Client: What is the target?

Consultant: A DNA-binding protein from Actinomycetota, or possibly one domain of it. The site is a surface of strands and loops, with hydrophobic side chains among several basic ones.

Client: Here is the target sequence: MAFRKAVQRLTTPVDELDREDLAAFCSARGFVPIPSIEPRTRVSTGGEVRSVRIVPRAGAPALEVTFSDGNASATAVFLGRRKIAGMAAGRKLAVTGMVALDGKQLMLYNPEYTFIG

And here is the starting binder, a 70-residue minibinder: QQEKLSEAEFIERMERNFYAFLREMGAEFGGEESFFSSSSSLSSSDASFIAELRRSFQSNYRDAWREYQQ

The two are predicted to dock like this:
């Protein structure tokens, strides 16, 4: 078991290994898997930040934080903010809030968040 | 030189941003009136969703203010 998994990791592309490790990390913390989230529900989920962008919304800045749980991605949107200290690609975080669907992207608007590290 | 807002002015700005955002969402749902009218036929699921969004927005006011001052 352990030897076969170790060999599999040595022959697996790095991005697949990162995805599997991230999925295990999120599963161990009890995050709702992003693919199973239903819009218009309140969820506690999380993952690893992949990008942080400032995007205008309704004439004001919004900080858009896209994160992945190893299975899919979602975006936390912080209306009226240009930065959040510590929010950067590679950061692990937990988010809790209401989920909406914007096109095919799951969005959490002004969720509660906690950095994991 | 950009002047810094007072806390009261900052919170008012944040409230204006939230309502502008709701106005955009109302256009996506086909009617702005359904989000803003206190006596409208806004569905209970839409009202609950908006109330939850507002609570989420308000819970971040203190943190947003602290970040703004830096």
């Amino acid at each position: 078991m352990a030897f076969r998994k170790a060999v599999q990791r040595l022959t697996t592309p790095v991005d697949e290994l990162d995805r599997e490790d991230l999925a295990a990390f999120c599963s161990a913390r009890g995050f709702v898997p992003i693919p199973s989230i239903e819009p218009r529900t309140r969820v506690s989920t999380g993952g690893e930040v992949r990008s942080v962008r400032i995007v205008p919304r309704a004439g004001a800045p919004a900080l858009e934080v896209t994160f992945s749980d190893g299975n899919a991605s979602a975006t936390a949107v912080f209306l009226g903010r240009r930065k959040i200290a510590g929010m950067a690609a590679g950061r692990k975080l937990a988010v809790t809030g209401m989920v909406a669907l914007d096109g095919k992207q799951l969005m959490l608007y002004n969720p509660e968040y906690t950095f994991i590290g | 030189q950009q002047e810094k807002l007072s806390e009261a002015e900052f919170i008012e700005r944040m409230e204006r941003n939230f309502y502008a955002f709701l106005r955009e969402m109302g256009a996506e749902f086909g009617g702005e009136e359904s989000f803003f009218s206190s006596s409208s036929s806004l569905s209970s699921s839409d009202a609950s969703f908006i109330a939850e969004l507002r609570r989420s927005f308000q819970s971040n006011y203190r943190d947003a203010w602290r970040e703004y001052q830096q």

Consultant: Two of its helices face the site. All structures and binding outcomes here are computed predictions, not measurements.

Client: For the first trial, tell me whether the mutation p.Phe29Asp leaves the binder binding better or worse than the starting design.

Consultant: Neither; predicted binding is about equal. The binder's Phe29 rests against the target's Arg40, while aspartate makes no lasting contact, so that packing seems dispensable. The starting design remains the running best.

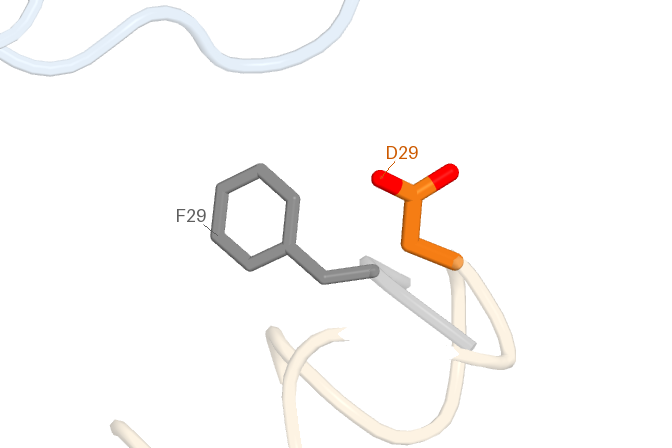
Close-up of p.Phe29Asp, with the old side chain gray and the new one orange; target residues, blue in these views, are too distant to appear. In every panel, a dashed line is a polar contact in that particular model; the text follows the consensus of the predictions, so the two can differ.

Client: Any binding penalty from p.Glu24Trp with p.Ser56Gly?

Consultant: None predicted, and no bonus either. Glu24 touches the target's Ala58 and hydrogen-bonds to its backbone; tryptophan lies against the target's Asp102 instead. Glycine gives up most of Ser56's contact with the target's Asn110. The effects may be small or may cancel, and neither mutation is kept.

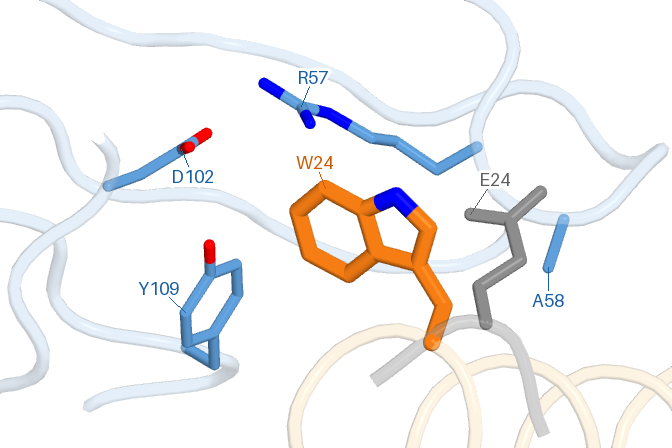
p.Glu24Trp with target residues Arg57, Ala58, Asp102 and Tyr109.

Client: Gain, loss or no change from p.Ala64Met?

Consultant: No change in predicted binding. Methionine retains alanine's contact with the target's Arg81 and reaches Gly80, but the binder's Met14 loses Gly80. It looks like an even trade, and Ala64 stays.

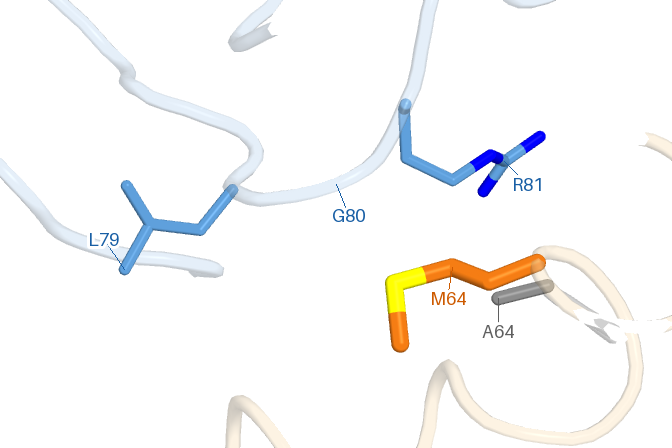
p.Ala64Met with target residues Leu79, Gly80 and Arg81.

Client: Tell me whether the p.Gln70Leu variant gains or loses affinity.

Consultant: Neither; computed affinity is about the same. The binder's terminal glutamine only grazes the target's Lys83, and leucine finds no steady partner, so little seems at stake. Gln70 stays.

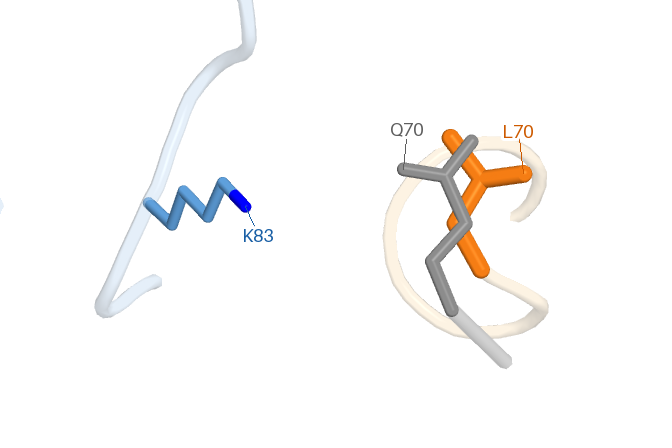
p.Gln70Leu with the target's Lys83.

Client: Could p.Ser45Thr with p.Phe49Gly cost the binder some of its grip?

Consultant: Yes, the predicted grip loosens, and the variant cannot be placed reliably. Ser45 only brushes the target's Arg40, whereas Phe49 covers Arg40, Met98 and Ala100. Removing that ring is the likelier cause, though the mutations are not separated. Both are dropped.

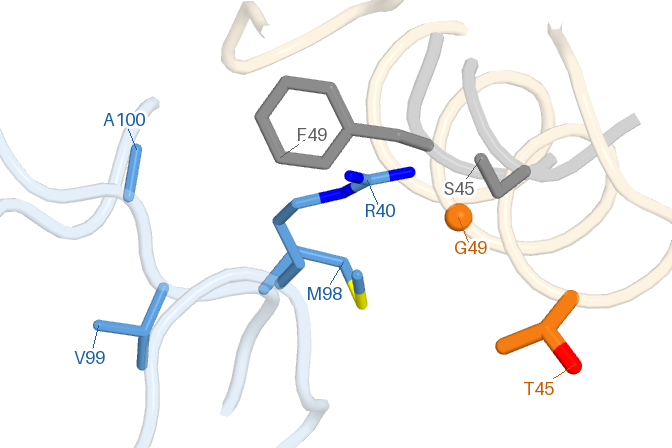
p.Ser45Thr and p.Phe49Gly with target residues Arg40, Met98, Val99 and Ala100.

Client: Does p.Asn17Gln leave binding better or worse than the running best?

Consultant: Better, as modelled. Asn17 simply rests on the target's Ala60. Glutamine keeps that contact, adds Leu79, and hydrogen-bonds to the backbone of the target's Arg57, Pro61 and Gly80. The extra methylene probably brings the amide within reach of those backbone groups. This becomes the running best.

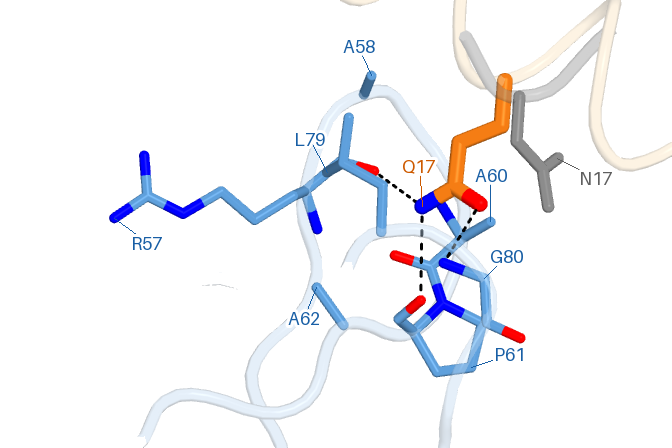
p.Asn17Gln with target residues including Arg57, Ala60, Pro61, Leu79 and Gly80.

Client: Is there a binding penalty from p.Leu53Val?

Consultant: Yes, a predicted penalty, with no dependable bound arrangement. Leu53 sits against the target's Tyr109. Valine is shorter and less suited to a helix, so it may fall short of the ring or unsettle the binder. Leu53 stays.

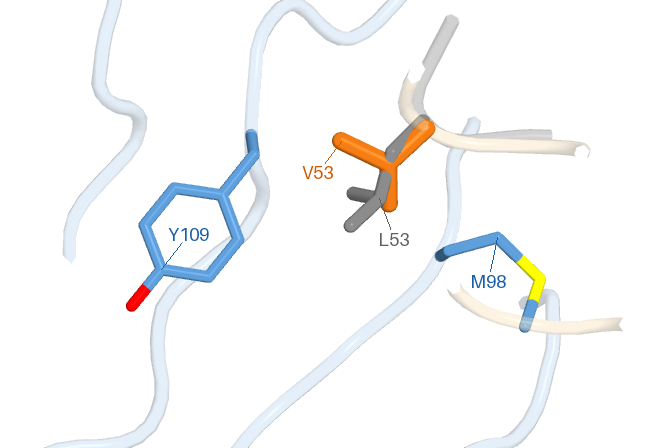
p.Leu53Val with target residues Met98 and Tyr109.

Client: Gain, loss or no change from p.Glu67Val?

Consultant: A predicted loss, with the binder's placement uncertain. Glu67 forms a salt bridge with the target's Arg81, touches Lys83 and hydrogen-bonds to its backbone. Valine offers neither charge nor a hydrogen-bonding side chain to this basic loop, which plausibly explains it. Glu67 stays.

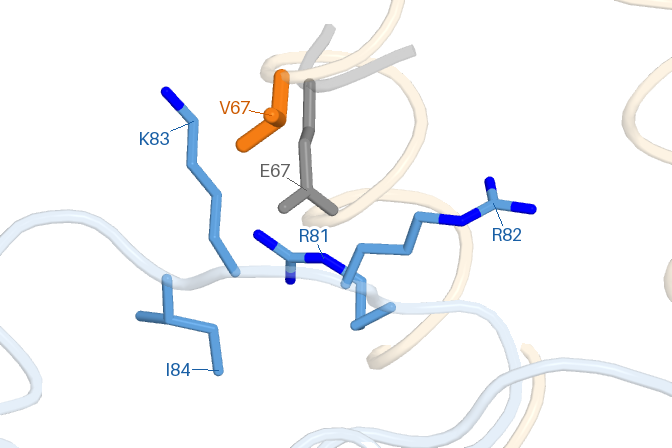
p.Glu67Val overlaid on the earlier complex, with target residues Arg81 to Ile84.

Client: Does the p.Asp46Glu variant gain or lose affinity?

Consultant: It loses predicted affinity, and no trustworthy complex emerges. Asp46 forms a salt bridge with the target's Arg40. Glutamate has the same charge, so side-chain length may matter here too. Asp46 stays.

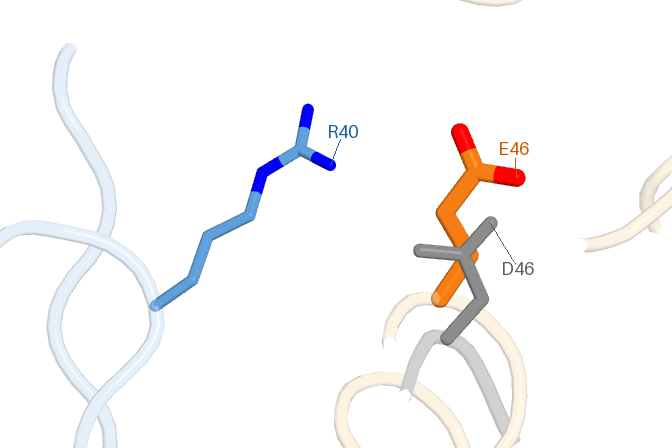
p.Asp46Glu with the target's Arg40.

Client: Could p.Asp63Leu weaken the grip?

Consultant: Yes, the modelled grip loosens, and the binding position is in doubt. Asp63 hardly meets the target's Arg81, so direct contacts explain little, though a negative charge near that basic loop may help. Asp63 stays.

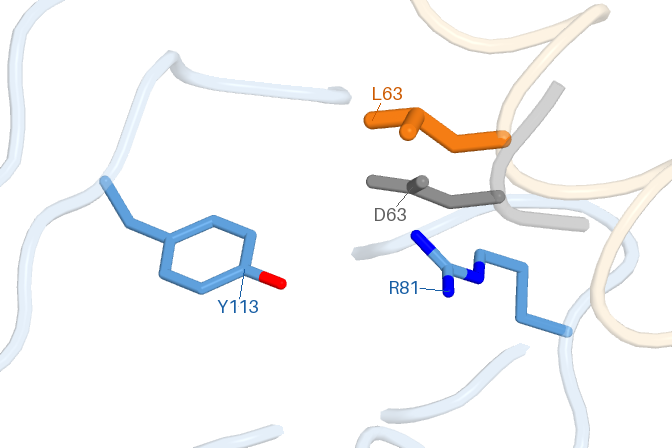
p.Asp63Leu with target residues Arg81 and Tyr113.

Client: Is binding better or worse with p.Glu24Asp and p.Glu67Gln together?

Consultant: Worse, by prediction, with no reliable placement. Glu24 touches the target's Ala58, and aspartate has less reach. Glutamine cannot reproduce Glu67's salt bridge to the target's Arg81. That fits the valine result, but either mutation could be responsible, and neither is kept.

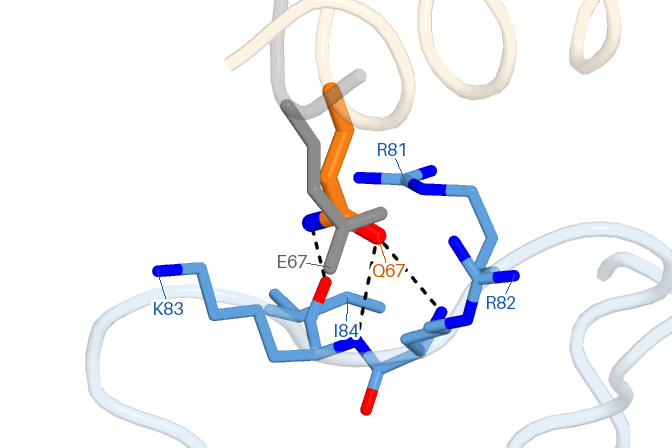
p.Glu67Gln with target residues Arg81 to Ile84.

Client: Any penalty from p.Leu53Met with p.Ser56Arg?

Consultant: Yes, a computed penalty, and the complex is poorly defined. Flexible methionine may fit the target's Tyr109 less well than leucine, and arginine may crowd the target's Asn110, where little Ser56 sits. Their shares are unknown, and both are dropped.

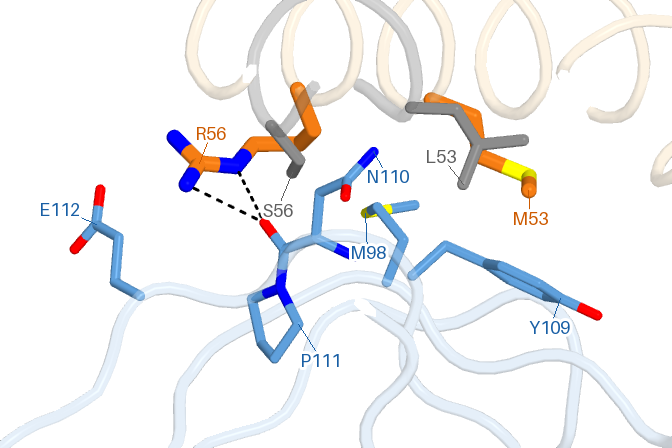
p.Leu53Met and p.Ser56Arg with target residues Met98 and Tyr109 to Glu112.

Client: Gain, loss or no change from p.Phe49Glu with p.Glu52Tyr?

Consultant: A loss is expected, with no convincing bound structure. A charge replaces Phe49's ring beside the target's hydrophobic Met98 and Ala100, while tyrosine removes the acid that Glu52 pairs with the target's Arg42. Either could hurt, and neither is kept.

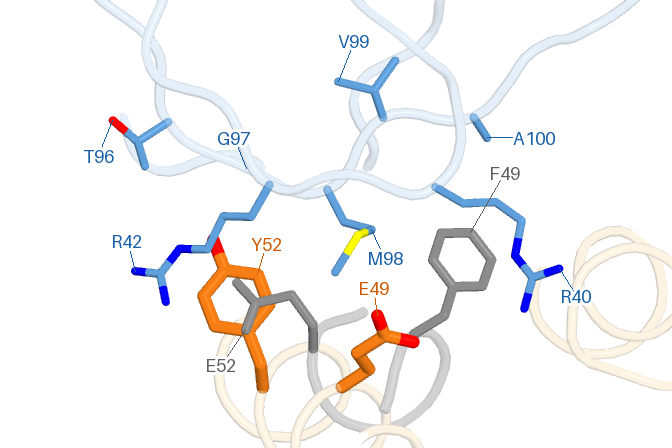
p.Phe49Glu and p.Glu52Tyr with target residues including Arg40, Arg42, Met98 and Ala100.

Client: Does p.Glu52Ile alone gain or lose affinity?

Consultant: It loses computed affinity, and its placement is unsure. Glu52 both lies against the target's Met98 and pairs with Arg42. Isoleucine could supply only the packing, which suggests the charge matters. Glu52 stays.

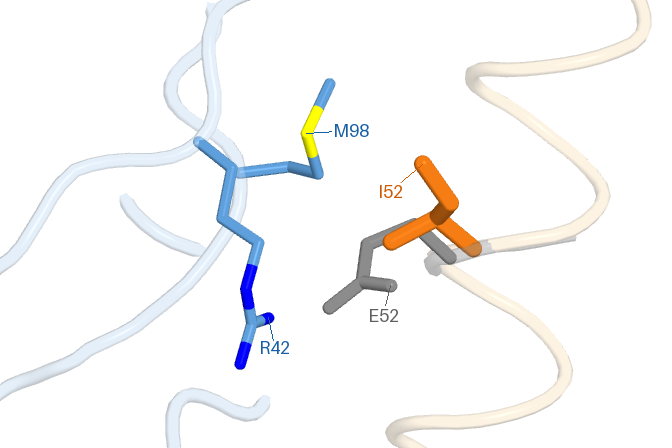
p.Glu52Ile with target residues Arg42 and Met98.

Client: Could p.Phe10Leu cost some grip?

Consultant: Yes, the predicted grip slackens, without a credible docked position. Phe10 has no steady contact with the target, so the interface doesn't explain this; the ring may support the binder's own fold. Phe10 stays.

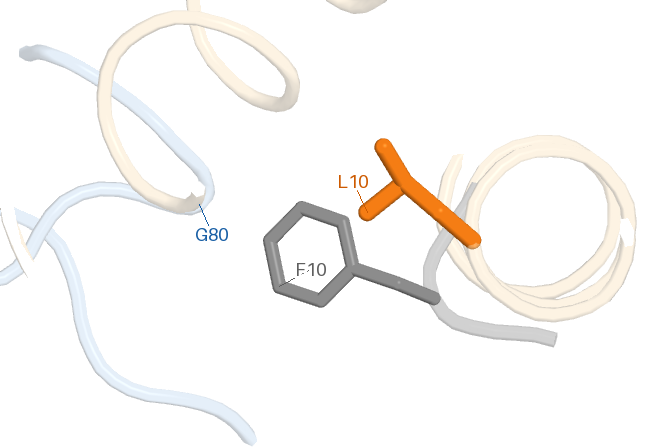
p.Phe10Leu overlaid on the earlier complex, with the target's Gly80.

Client: Tell me whether p.Ala64Asp leaves the binder holding the target more or less tightly than the running best.

Consultant: Less tightly in the prediction, with the arrangement unresolved. In the running best, Ala64 just skims the target's Gly80 and Arg81. Methionine is tolerated in the earlier trial, so size is an unlikely cause; aspartate's charge or poor helix preference may be responsible. Ala64 stays.

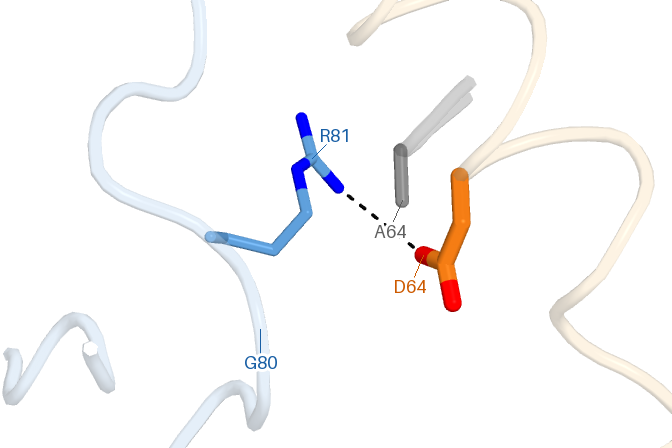
p.Ala64Asp with target residues Gly80 and Arg81.

Client: Any binding penalty from p.Ser59Tyr?

Consultant: None; it's a large predicted bonus. Ser59 has no steady partner, whereas tyrosine lies against the target's Glu112. The binder's Asn60 gains a hydrogen bond to the target's Asn110, and its Asp63 gains a salt bridge to Arg81 and a hydrogen bond to Tyr113.

The binder's Phe57 loses the target's Leu79, and Glu67 loses its bond to the Lys83 backbone. The ring seems to fill unused space and settle the helix into a better fit overall. This is the new running best.

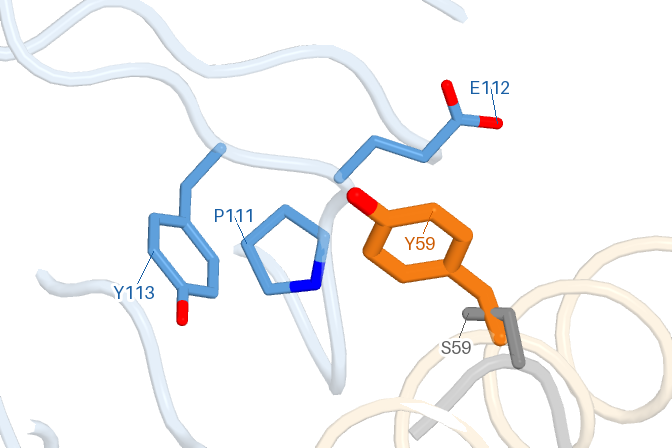
p.Ser59Tyr with target residues Pro111, Glu112 and Tyr113.

Client: Gain, loss or no change from p.Ser56Gly with p.Gln58Glu?

Consultant: A predicted gain. Glycine keeps little of serine's contact with the target's Asn110, and neither residue at binder position 58 holds a target contact, but Leu53 now reaches the target's Met98. Glycine may let the helix sit closer, or the added acid may suit the basic surface. Neither is isolated, and glycine brings no gain alongside p.Glu24Trp. Both join the running best.

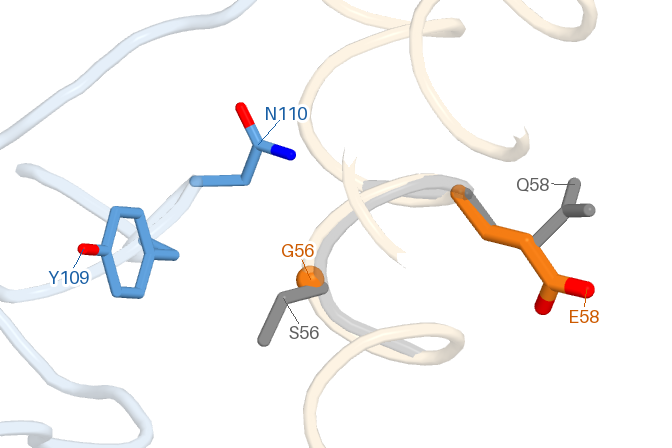
p.Ser56Gly and p.Gln58Glu with target residues Tyr109 and Asn110.

Client: Does p.Arg55Ser with p.Asn60Gln gain or lose affinity?

Consultant: It loses modelled affinity. Serine removes Arg55's like charge near the target's Arg42, which ought to help. Glutamine still bonds to the target's Arg81 and newly touches Phe78, but loses Asn60's hydrogen bonds to Asn110 and the Leu79 backbone. Those losses are the likelier cause, though the pair is not separated. Neither is kept.

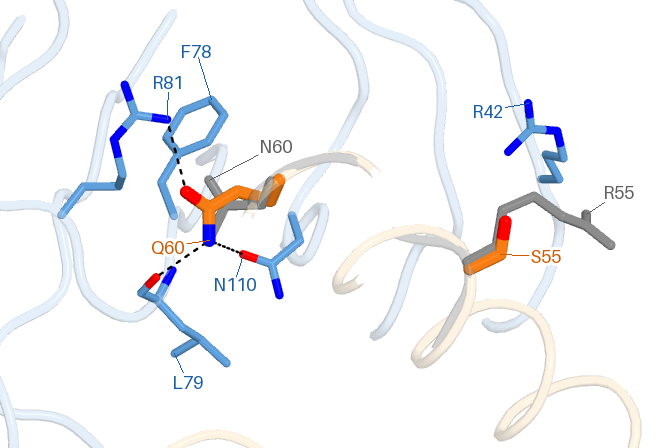
p.Arg55Ser and p.Asn60Gln with target residues Arg42, Phe78, Leu79, Arg81 and Asn110.

Client: Which design is best overall?

Consultant: The one carrying p.Asn17Gln, p.Ser56Gly, p.Gln58Glu and p.Ser59Tyr. It is predicted to bind far better than the starting design, with a confidently modelled interface: QQEKLSEAEFIERMERQFYAFLREMGAEFGGEESFFSSSSSLSSSDASFIAELRRGFEYNYRDAWREYQQ

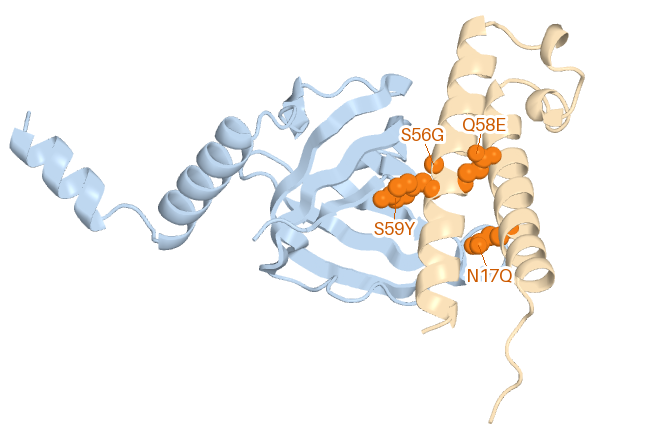
The final complex, with the target pale blue, the binder pale orange and the changed side chains as orange spheres.

Client: What does this target want from a binder?

Consultant: The predictions favor a hydrophobic center flanked by acids. The binder's Phe49 and Leu53 cover the target's Met98, Ala100 and Tyr109, with Phe21 and Met25 also meeting Tyr109. Around them, the binder's Asp46 pairs with Arg40, Glu52 with Arg42, Asp63 with Arg81, and Glu67 with Arg81 and Lys83.

They also favor amides of the appropriate reach, glutamine at binder position 17 and probably asparagine at 60, to bond with the target's backbone. Tyrosine at 59, against the target's Glu112, gives the largest predicted gain. The binder's Gly56 and Glu58 are favored as a pair, while positions 29 and 70 appear tolerant.

The predictions argue against replacing those acids with hydrophobic residues, lengthening Asp46, shrinking Leu53 or Phe10, and putting aspartate at 64. On paired mutations alone, they also discourage giving up Phe49's ring or placing arginine at 56.